Designing a nanobody against ribonuclease P protein component

The target is ribonuclease P protein component from a Syntrophomonadaceae bacterium: MLDKDSRIRKNKDYQRIFQKSRWISGRWVTLHYRSGEGKRSRWGIVVSRRVGNAVVRNRVRRKIRVICAALDLRLTRKIDLIIVGKKGIDKADFWDLKADLEQICRRAQLIRERGKVEPEKKGTEHGK

Starting nanobody, numbered sequentially along its chain: QVQLVESGGGLVQPGGSLRLSCAASGFTLSDYWMSWVRQAPGEGFEWVSSIFPDGSVIDGDSAKGRFTTSRDDAKNTLYLQMSNLQPEDTGVYYCATHKHEGGWLYLSSWGQGTQVTVSS

Co-folded model of the target and the binder:
Amino acid sequence: MLDKDSRIRKNKDYQRIFQKSRWISGRWVTLHYRSGEGKRSRWGIVVSRRVGNAVVRNRVRRKIRVICAALDLRLTRKIDLIIVGKKGIDKADFWDLKADLEQICRRAQLIRERGKVEPEKKGTEHGK
Amino acid sequence: QVQLVESGGGLVQPGGSLRLSCAASGFTLSDYWMSWVRQAPGEGFEWVSSIFPDGSVIDGDSAKGRFTTSRDDAKNTLYLQMSNLQPEDTGVYYCATHKHEGGWLYLSSWGQGTQVTVSS
Repeated sequence: MLDKDSRIRKNKDYQRIFQKSRWISGRWVTLHYRSGEGKRSRWGIVVSRRVGNAVVRNRVRRKIRVICAALDLRLTRKIDLIIVGKKGIDKADFWDLKADLEQICRRAQLIRERGKVEPEKKGTEHGK
Repeated sequence: QVQLVESGGGLVQPGGSLRLSCAASGFTLSDYWMSWVRQAPGEGFEWVSSIFPDGSVIDGDSAKGRFTTSRDDAKNTLYLQMSNLQPEDTGVYYCATHKHEGGWLYLSSWGQGTQVTVSS
């Protein structure tokens, strides 16, 4: 659970990205993205109360987290990304949602196709 | 010290089975969202499956119907049971933790990997 100060910091970070980002909308989500300035890509996930109660929202977030982790392995550059769930996303099964996010990232030219070599990722996990 | 050590890889024939293990130390594995990830020769990384603290599992395309992810909390160990292996499953398999910090998701740590080779 985030404390009040952590939530305030999160909102300011998201506002900066929303102000100067590109966006692409799919069937279930909208992706906001911009070049990242940190050492690693980072993903934000927004699922509003309109989607459902806390149990429903947590299930949706869990699906999105897994998909983001899979797509992060294929990112071609450092990107700050925010996934915003659309109303009705609770009705999307995992594979529909994954296909939607993947096609959005492909259209935005953010991911490499599977089969391209990217050896560097293994060696960077334990930095400070 | 947080450490993940994968083992159980080896050479198998097509149609064969293997059970991979990921032993965790320095933290309680069941407190974290964990994933299996693999890298085929000359290819990028591919997500295989994820398991959450409550034990629920989400499988990727490559795992669906063939691989089972599970966890033994007493041994602090994550497992990947693979069946009906094909040459396309050849690669190095890693287990990974994920961190959610300050409202952002980061992919954090993984082990050194274990080699799986499917060949006749």

All structures and binding outcomes here are computed predictions, untested by experiment.

1. F52L+D54G alters the binder's CDR2, where Phe52 rests against target Arg62 and Val66, and Asp54 forms a salt bridge with Arg62. Is predicted binding better or worse than for the starting design? Result: Far worse. The variant cannot be placed reliably on the target. Losing the salt bridge may contribute, but the two replacements are not tested separately.

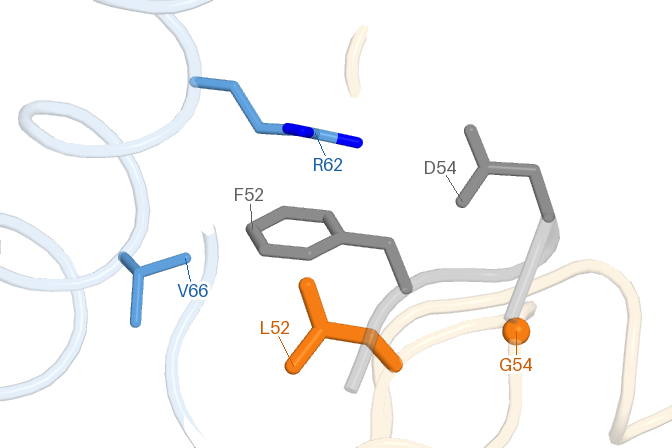
F52L+D54G beside target Arg62 and Val66, with old side chains gray, new ones orange and target residues blue. The close-ups each come from a single predicted structure, whose polar contacts are dashed; some don't hold up in repeat predictions, and the text doesn't count them.

2. H100E replaces a CDR3 histidine that has no steady target contact. True or false: the replacement is predicted to favor binding? Result: True, and this variant becomes the current lead. Glu100 forms a salt bridge with target Arg65, which probably outweighs the lost contact between binder Lys64 and target Trp95.

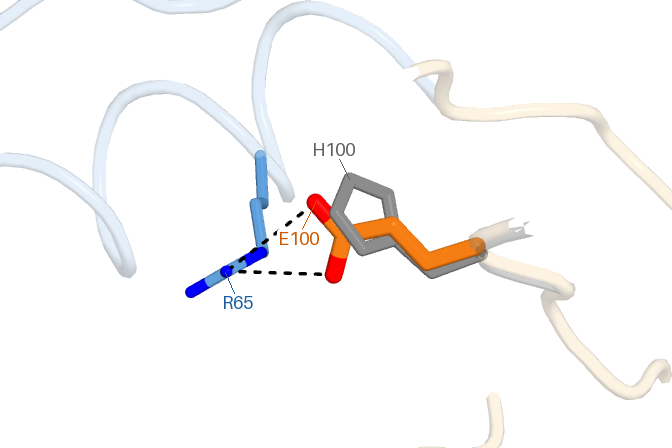
H100E beside target Arg65.

3. I58D changes a CDR2 isoleucine lying against target Val66 and Phe94. You need predicted binding at least as good as the current lead's. Does this variant clear that bar? Result: No, it falls far short. No dependable binding arrangement emerges, probably because this nonpolar patch cannot compensate a carboxylate for the water it sheds.

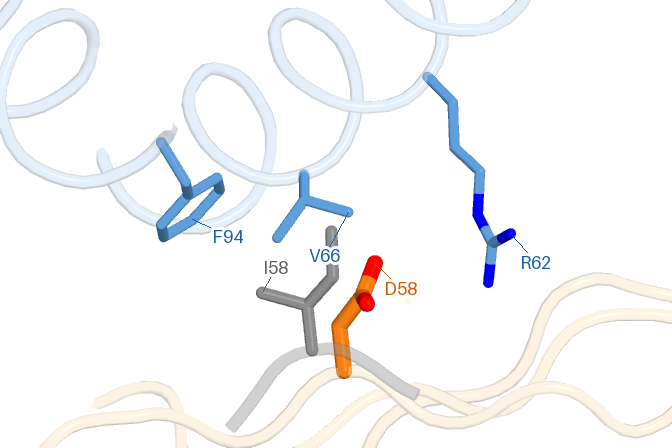
I58D with target Arg62, Val66 and Phe94.

4. E100Q puts a neutral amide in place of the CDR3 glutamate paired with target Arg65. Is this variant predicted to bind more strongly? Result: No, more weakly. Gln100 only grazes Arg65. Since glutamine and glutamate are similar in size, the negative charge appears to be what matters.

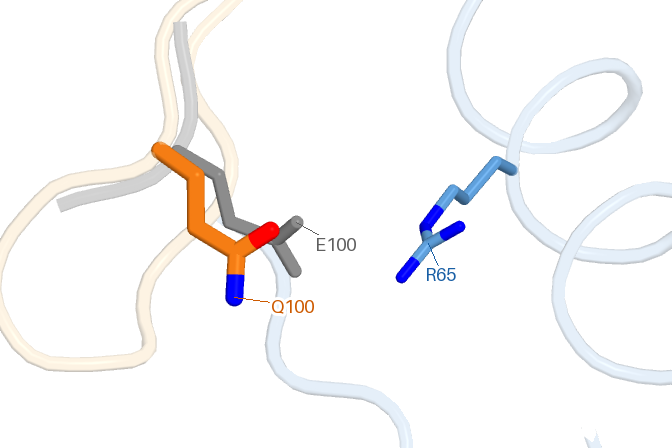
E100Q beside target Arg65.

5. W104Q replaces the CDR3 tryptophan that hydrogen-bonds to target Asp13 and nestles among Asp13, Tyr14, Ile17, Arg42, Trp43, Gly44 and Ile82. Is modelled binding better or worse than the current lead's? Result: Far worse. The complex no longer has a well-defined geometry, suggesting that a smaller, polar side chain cannot fill this pocket between helix and strands.

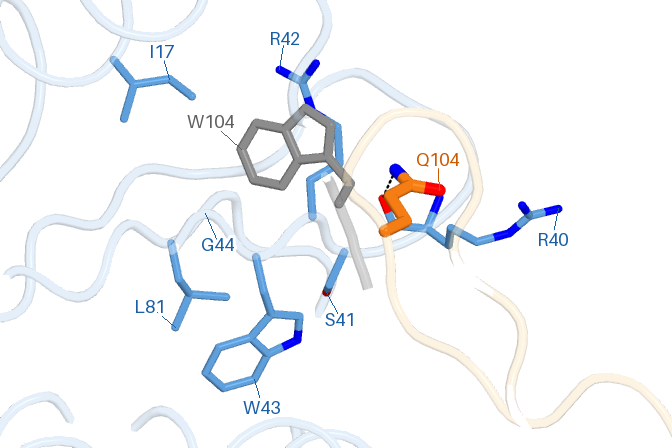
W104Q with target residues including Ile17, Arg42, Trp43 and Gly44.

6. W33I changes the CDR1 tryptophan covering target Arg65, Val66 and Ala69. True or false: this is expected to favor binding relative to the current lead? Result: False; it is expected to disfavor binding. Ile33 reaches only Arg65, and binder Leu105 loses its packing against target Trp43. The broad ring probably spans this helix better than a short, branched chain.

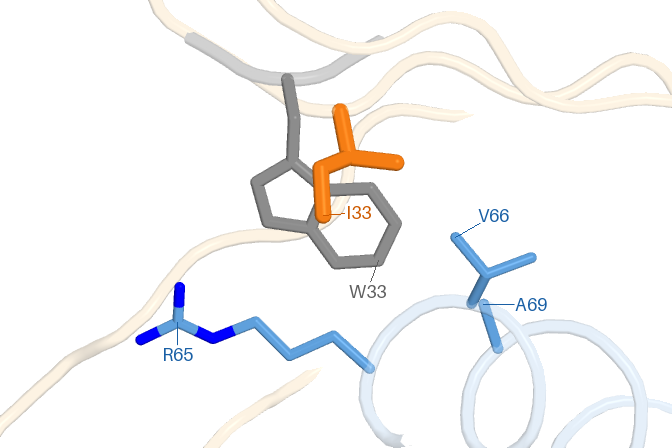
W33I with target Arg65, Val66 and Ala69.

7. W104Y puts a different aromatic residue in place of the binder's pocket-filling tryptophan, the hydrogen-bond partner of target Asp13. Does predicted binding at least match the current lead's? Result: No, it falls short. Tyr104 keeps most of the packing but loses that bond and the contact with target Ile82. The setback is milder than with glutamine, so a smaller ring seems a partial substitute.

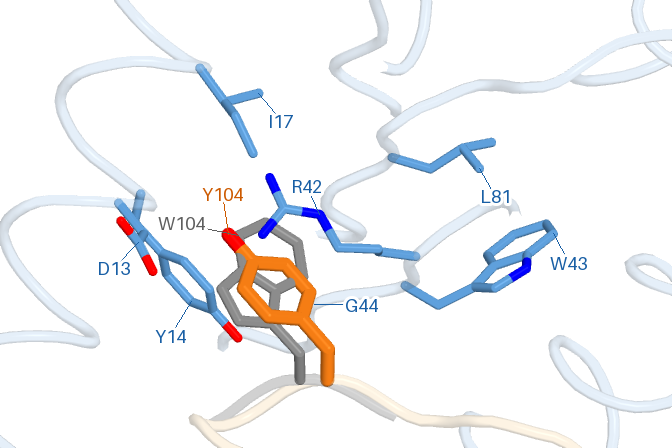
W104Y with target residues including Asp13, Tyr14, Ile17 and Trp43.

8. L105V shortens a CDR3 leucine that touches target Trp43 and Arg65 and shares a backbone hydrogen bond with Trp43. Is the variant a stronger binder in the prediction? Result: No, it is about equal, and the current lead stays. Val105 keeps the bond but loses the packing, and binder Tyr106 parts from target Arg42. The backbone pairing may matter more than leucine's side chain.

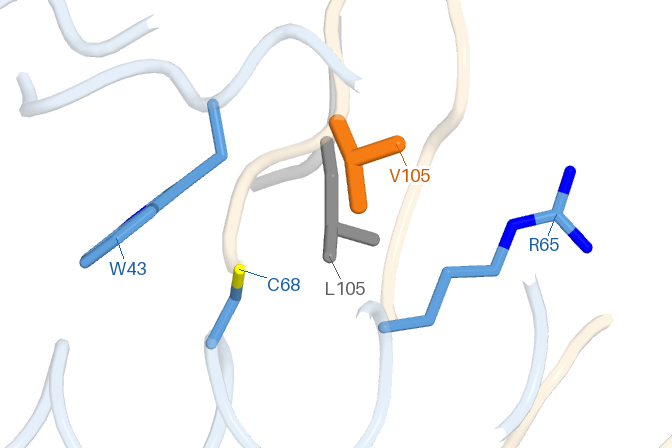
L105V with target Trp43, Arg65 and Cys68.

9. H98Y enlarges a CDR3 histidine that only brushes target Ala69. Does it leave predicted binding better or worse than the current lead's? Result: Better, so H98Y is carried forward with H100E. Tyr98 settles against Ala69, and binder Trp110 gains contact with target Lys121. The longer aromatic side chain probably closes a gap over the small alanine.

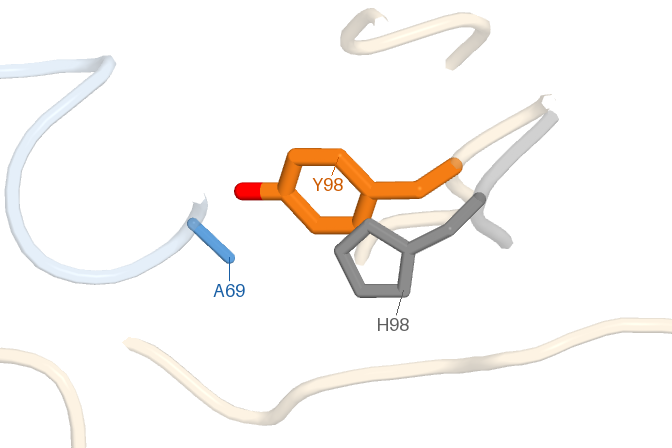
H98Y beside target Ala69.

10. I58L+G103T changes CDR2 Ile58, which meets target Val66 and Phe94, and CDR3 Gly103, whose backbone hydrogen-bonds to target Tyr14. True or false: the pair improves computed binding? Result: False; it greatly worsens it. Leu58 keeps both partners, while Thr103 touches Tyr14 without the bond. Packing also disappears between binder Trp104 and target Asp13, and between binder Trp110 and target Lys121. Threonine may distort the loop, though neither replacement is isolated.

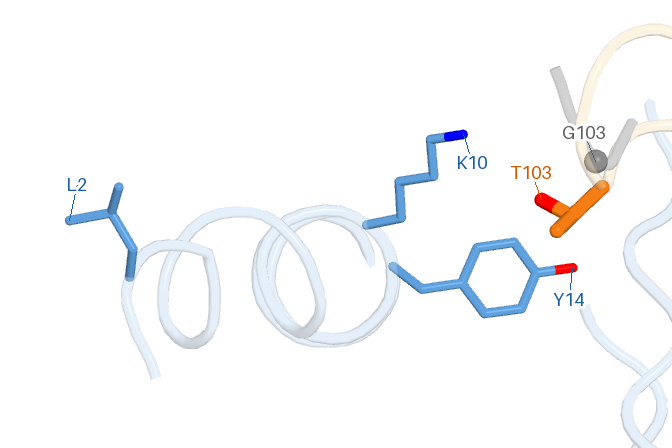
G103T with target Leu2, Lys10 and Tyr14.

11. S50W+L107V alters CDR2 Ser50, which touches target Val66, and CDR3 Leu107, whose backbone hydrogen-bonds to target Arg40. Is the variant expected to bind at least as well as the current lead? Result: No, it falls far short. Trp50 contacts target Val66 and Ala69, while binder Trp33 loses Ala69 and binder Trp110 loses target Lys121. Val107 merely skims target Arg40 and Asp72. Crowding by the new ring, the missing bond, or both could be responsible.

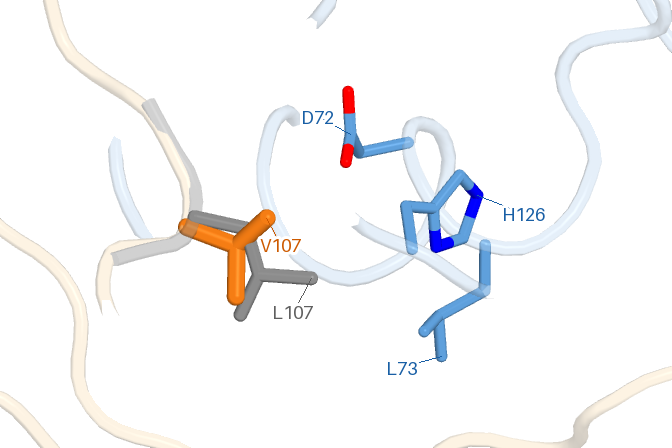
L107V with target Asp72, Leu73 and His126.

12. D54S+W104Q replaces the CDR2 aspartate paired with target Arg62 and the CDR3 tryptophan in the pocket by target Asp13 and Ile17. Is stronger binding predicted? Result: No, far weaker. The nanobody finds no convincing placement. W104Q alone has the same effect in variant 5, so this says little about D54S.

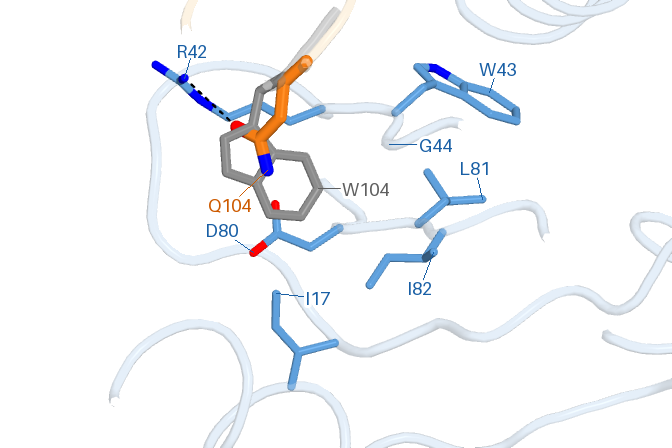
W104Q with target residues including Ile17, Trp43 and Ile82.

13. S50T+L105Y enlarges binder Ser50, next to target Val66, and binder Leu105, against target Trp43 and Arg65. Is modelled binding better or worse than the current lead's? Result: Neither; it looks about equal, and the pair is not kept. Both positions retain their contacts, and Tyr105 adds target Ile45. Binder Glu43, Tyr106 and Leu107 gain target Arg114, Arg42 and Leu73 respectively, while binder Trp110 loses target Lys121. The contacts do not explain the lack of improvement.

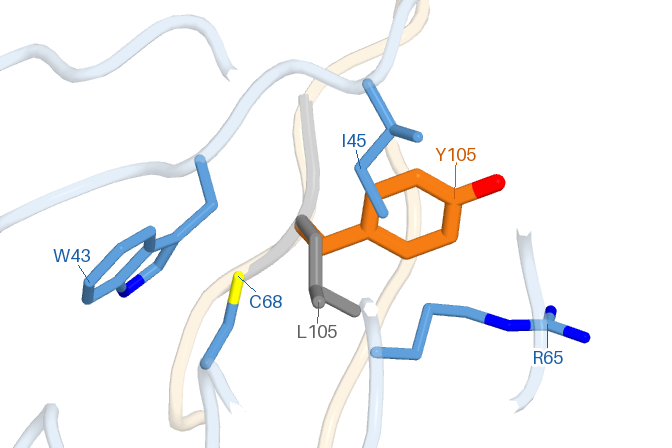
L105Y with target Trp43, Ile45, Arg65 and Cys68.

14. Y98H+S108D changes CDR3 Tyr98, which rests on target Ala69, and CDR3 Ser108, which scarcely reaches target Arg40. True or false: the pair is predicted to favor binding? Result: False; predicted binding is far worse. His98 only brushes Ala69, Asp108 forms no salt bridge with Arg40, and binder Trp110 loses target Lys121. Undoing H98Y probably explains part of the drop, and the unpaired charge may add to it.

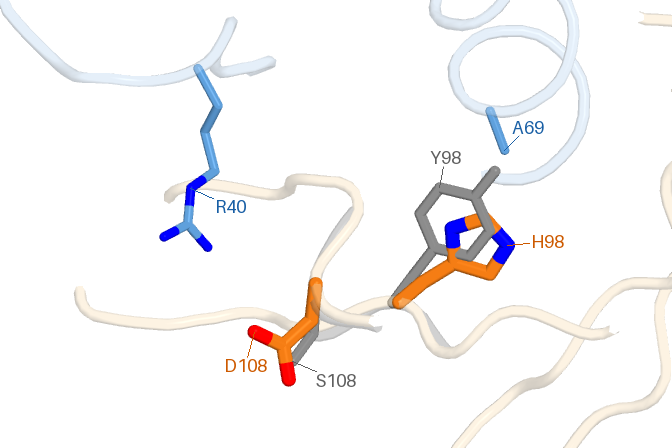
Y98H+S108D with target Arg40 and Ala69.

15. F52L+L105F removes a CDR2 ring lying on target Arg62 and Val66, and adds one in CDR3 where Leu105 meets target Trp43 and Arg65. Does predicted binding reach the bar set by the current lead? Result: Yes, and far surpasses it, so both replacements are kept. Leu52 retains only Val66. Phe105 keeps the backbone bond to Trp43 and lies against target Arg65 and Cys68, while binder Tyr98 gains packing and a hydrogen bond with target Asp72. Binder Trp33, Trp47 and Asp61 lose target Ala69, Val66 and Trp95 respectively. CDR3 may now fit the helix better, but neither replacement can take the credit alone.

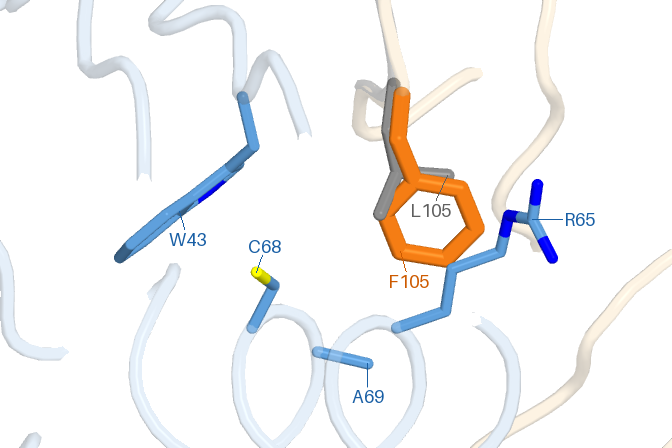
L105F with target Trp43, Arg65, Cys68 and Ala69.

16. G102Y+Y106W enlarges CDR3 Gly102, in faint contact with target Leu2 and Lys10, and CDR3 Tyr106, which leans on target Arg40. Is this variant expected to bind more strongly? Result: No, more weakly. Tyr102 touches target Ser6 and Arg9, hydrogen-bonding to the latter, and Trp106 keeps Arg40. Binder Trp47 and Asp61 regain target Val66 and Trp95, but binder Leu52 trades Val66 for target Arg62, and binder Tyr98 loses target Asp72 altogether. The added bulk may shift the nanobody out of its better fit.

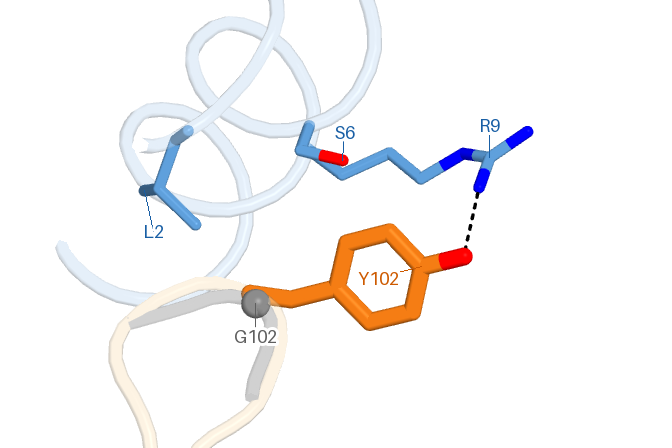
G102Y with target Leu2, Ser6 and Arg9.

The best design overall is variant 15, which carries F52L+H98Y+H100E+L105F and is predicted, with a confidently modelled interface, to bind far better than the start: QVQLVESGGGLVQPGGSLRLSCAASGFTLSDYWMSWVRQAPGEGFEWVSSILPDGSVIDGDSAKGRFTTSRDDAKNTLYLQMSNLQPEDTGVYYCATYKEEGGWFYLSSWGQGTQVTVSS

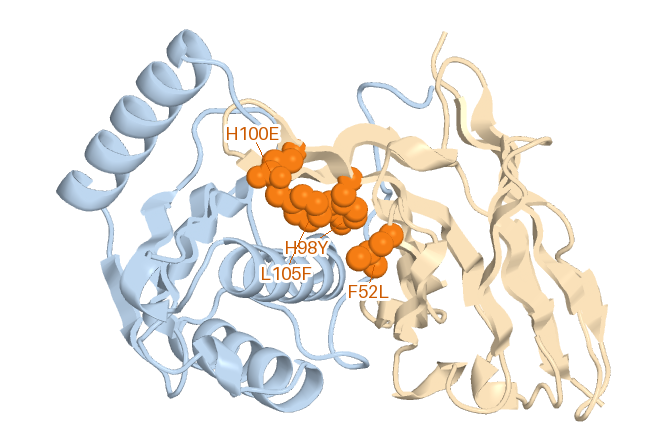
The final complex, with the target pale blue, the binder pale orange and side chains that differ from the start as orange spheres.

Against this target, the predictions favor an interface built around CDR3. Binder position 104 prefers tryptophan in the pocket by target Asp13, Ile17 and Ile82. Position 100 prefers a negative charge facing target Arg65, and position 98 a tyrosine over target Ala69 and Asp72. Position 105 pairs its backbone with target Trp43 and accepts several side chains, with the best result coming from Phe105 together with Leu52.

Outside CDR3, the predictions favor the broad ring of binder Trp33 on the target helix and a nonpolar residue at binder position 58 against target Val66 and Phe94. The best design also keeps binder Asp54 paired with target Arg62, the backbone bonds from binder Gly103 and Leu107, and framework Val37, Phe45 and Trp110 around target Leu73, though no variant tests these individually.

The predictions disfavor shrinking binder Trp33 or Trp104, neutralizing Glu100, or putting aspartate at position 58. Extra bulk at 102 or 103, tryptophan at 50 and aspartate at 108 also warrant caution, although each appears only in a paired replacement. New contacts alone do not ensure better predicted binding, especially when existing hydrogen bonds are lost.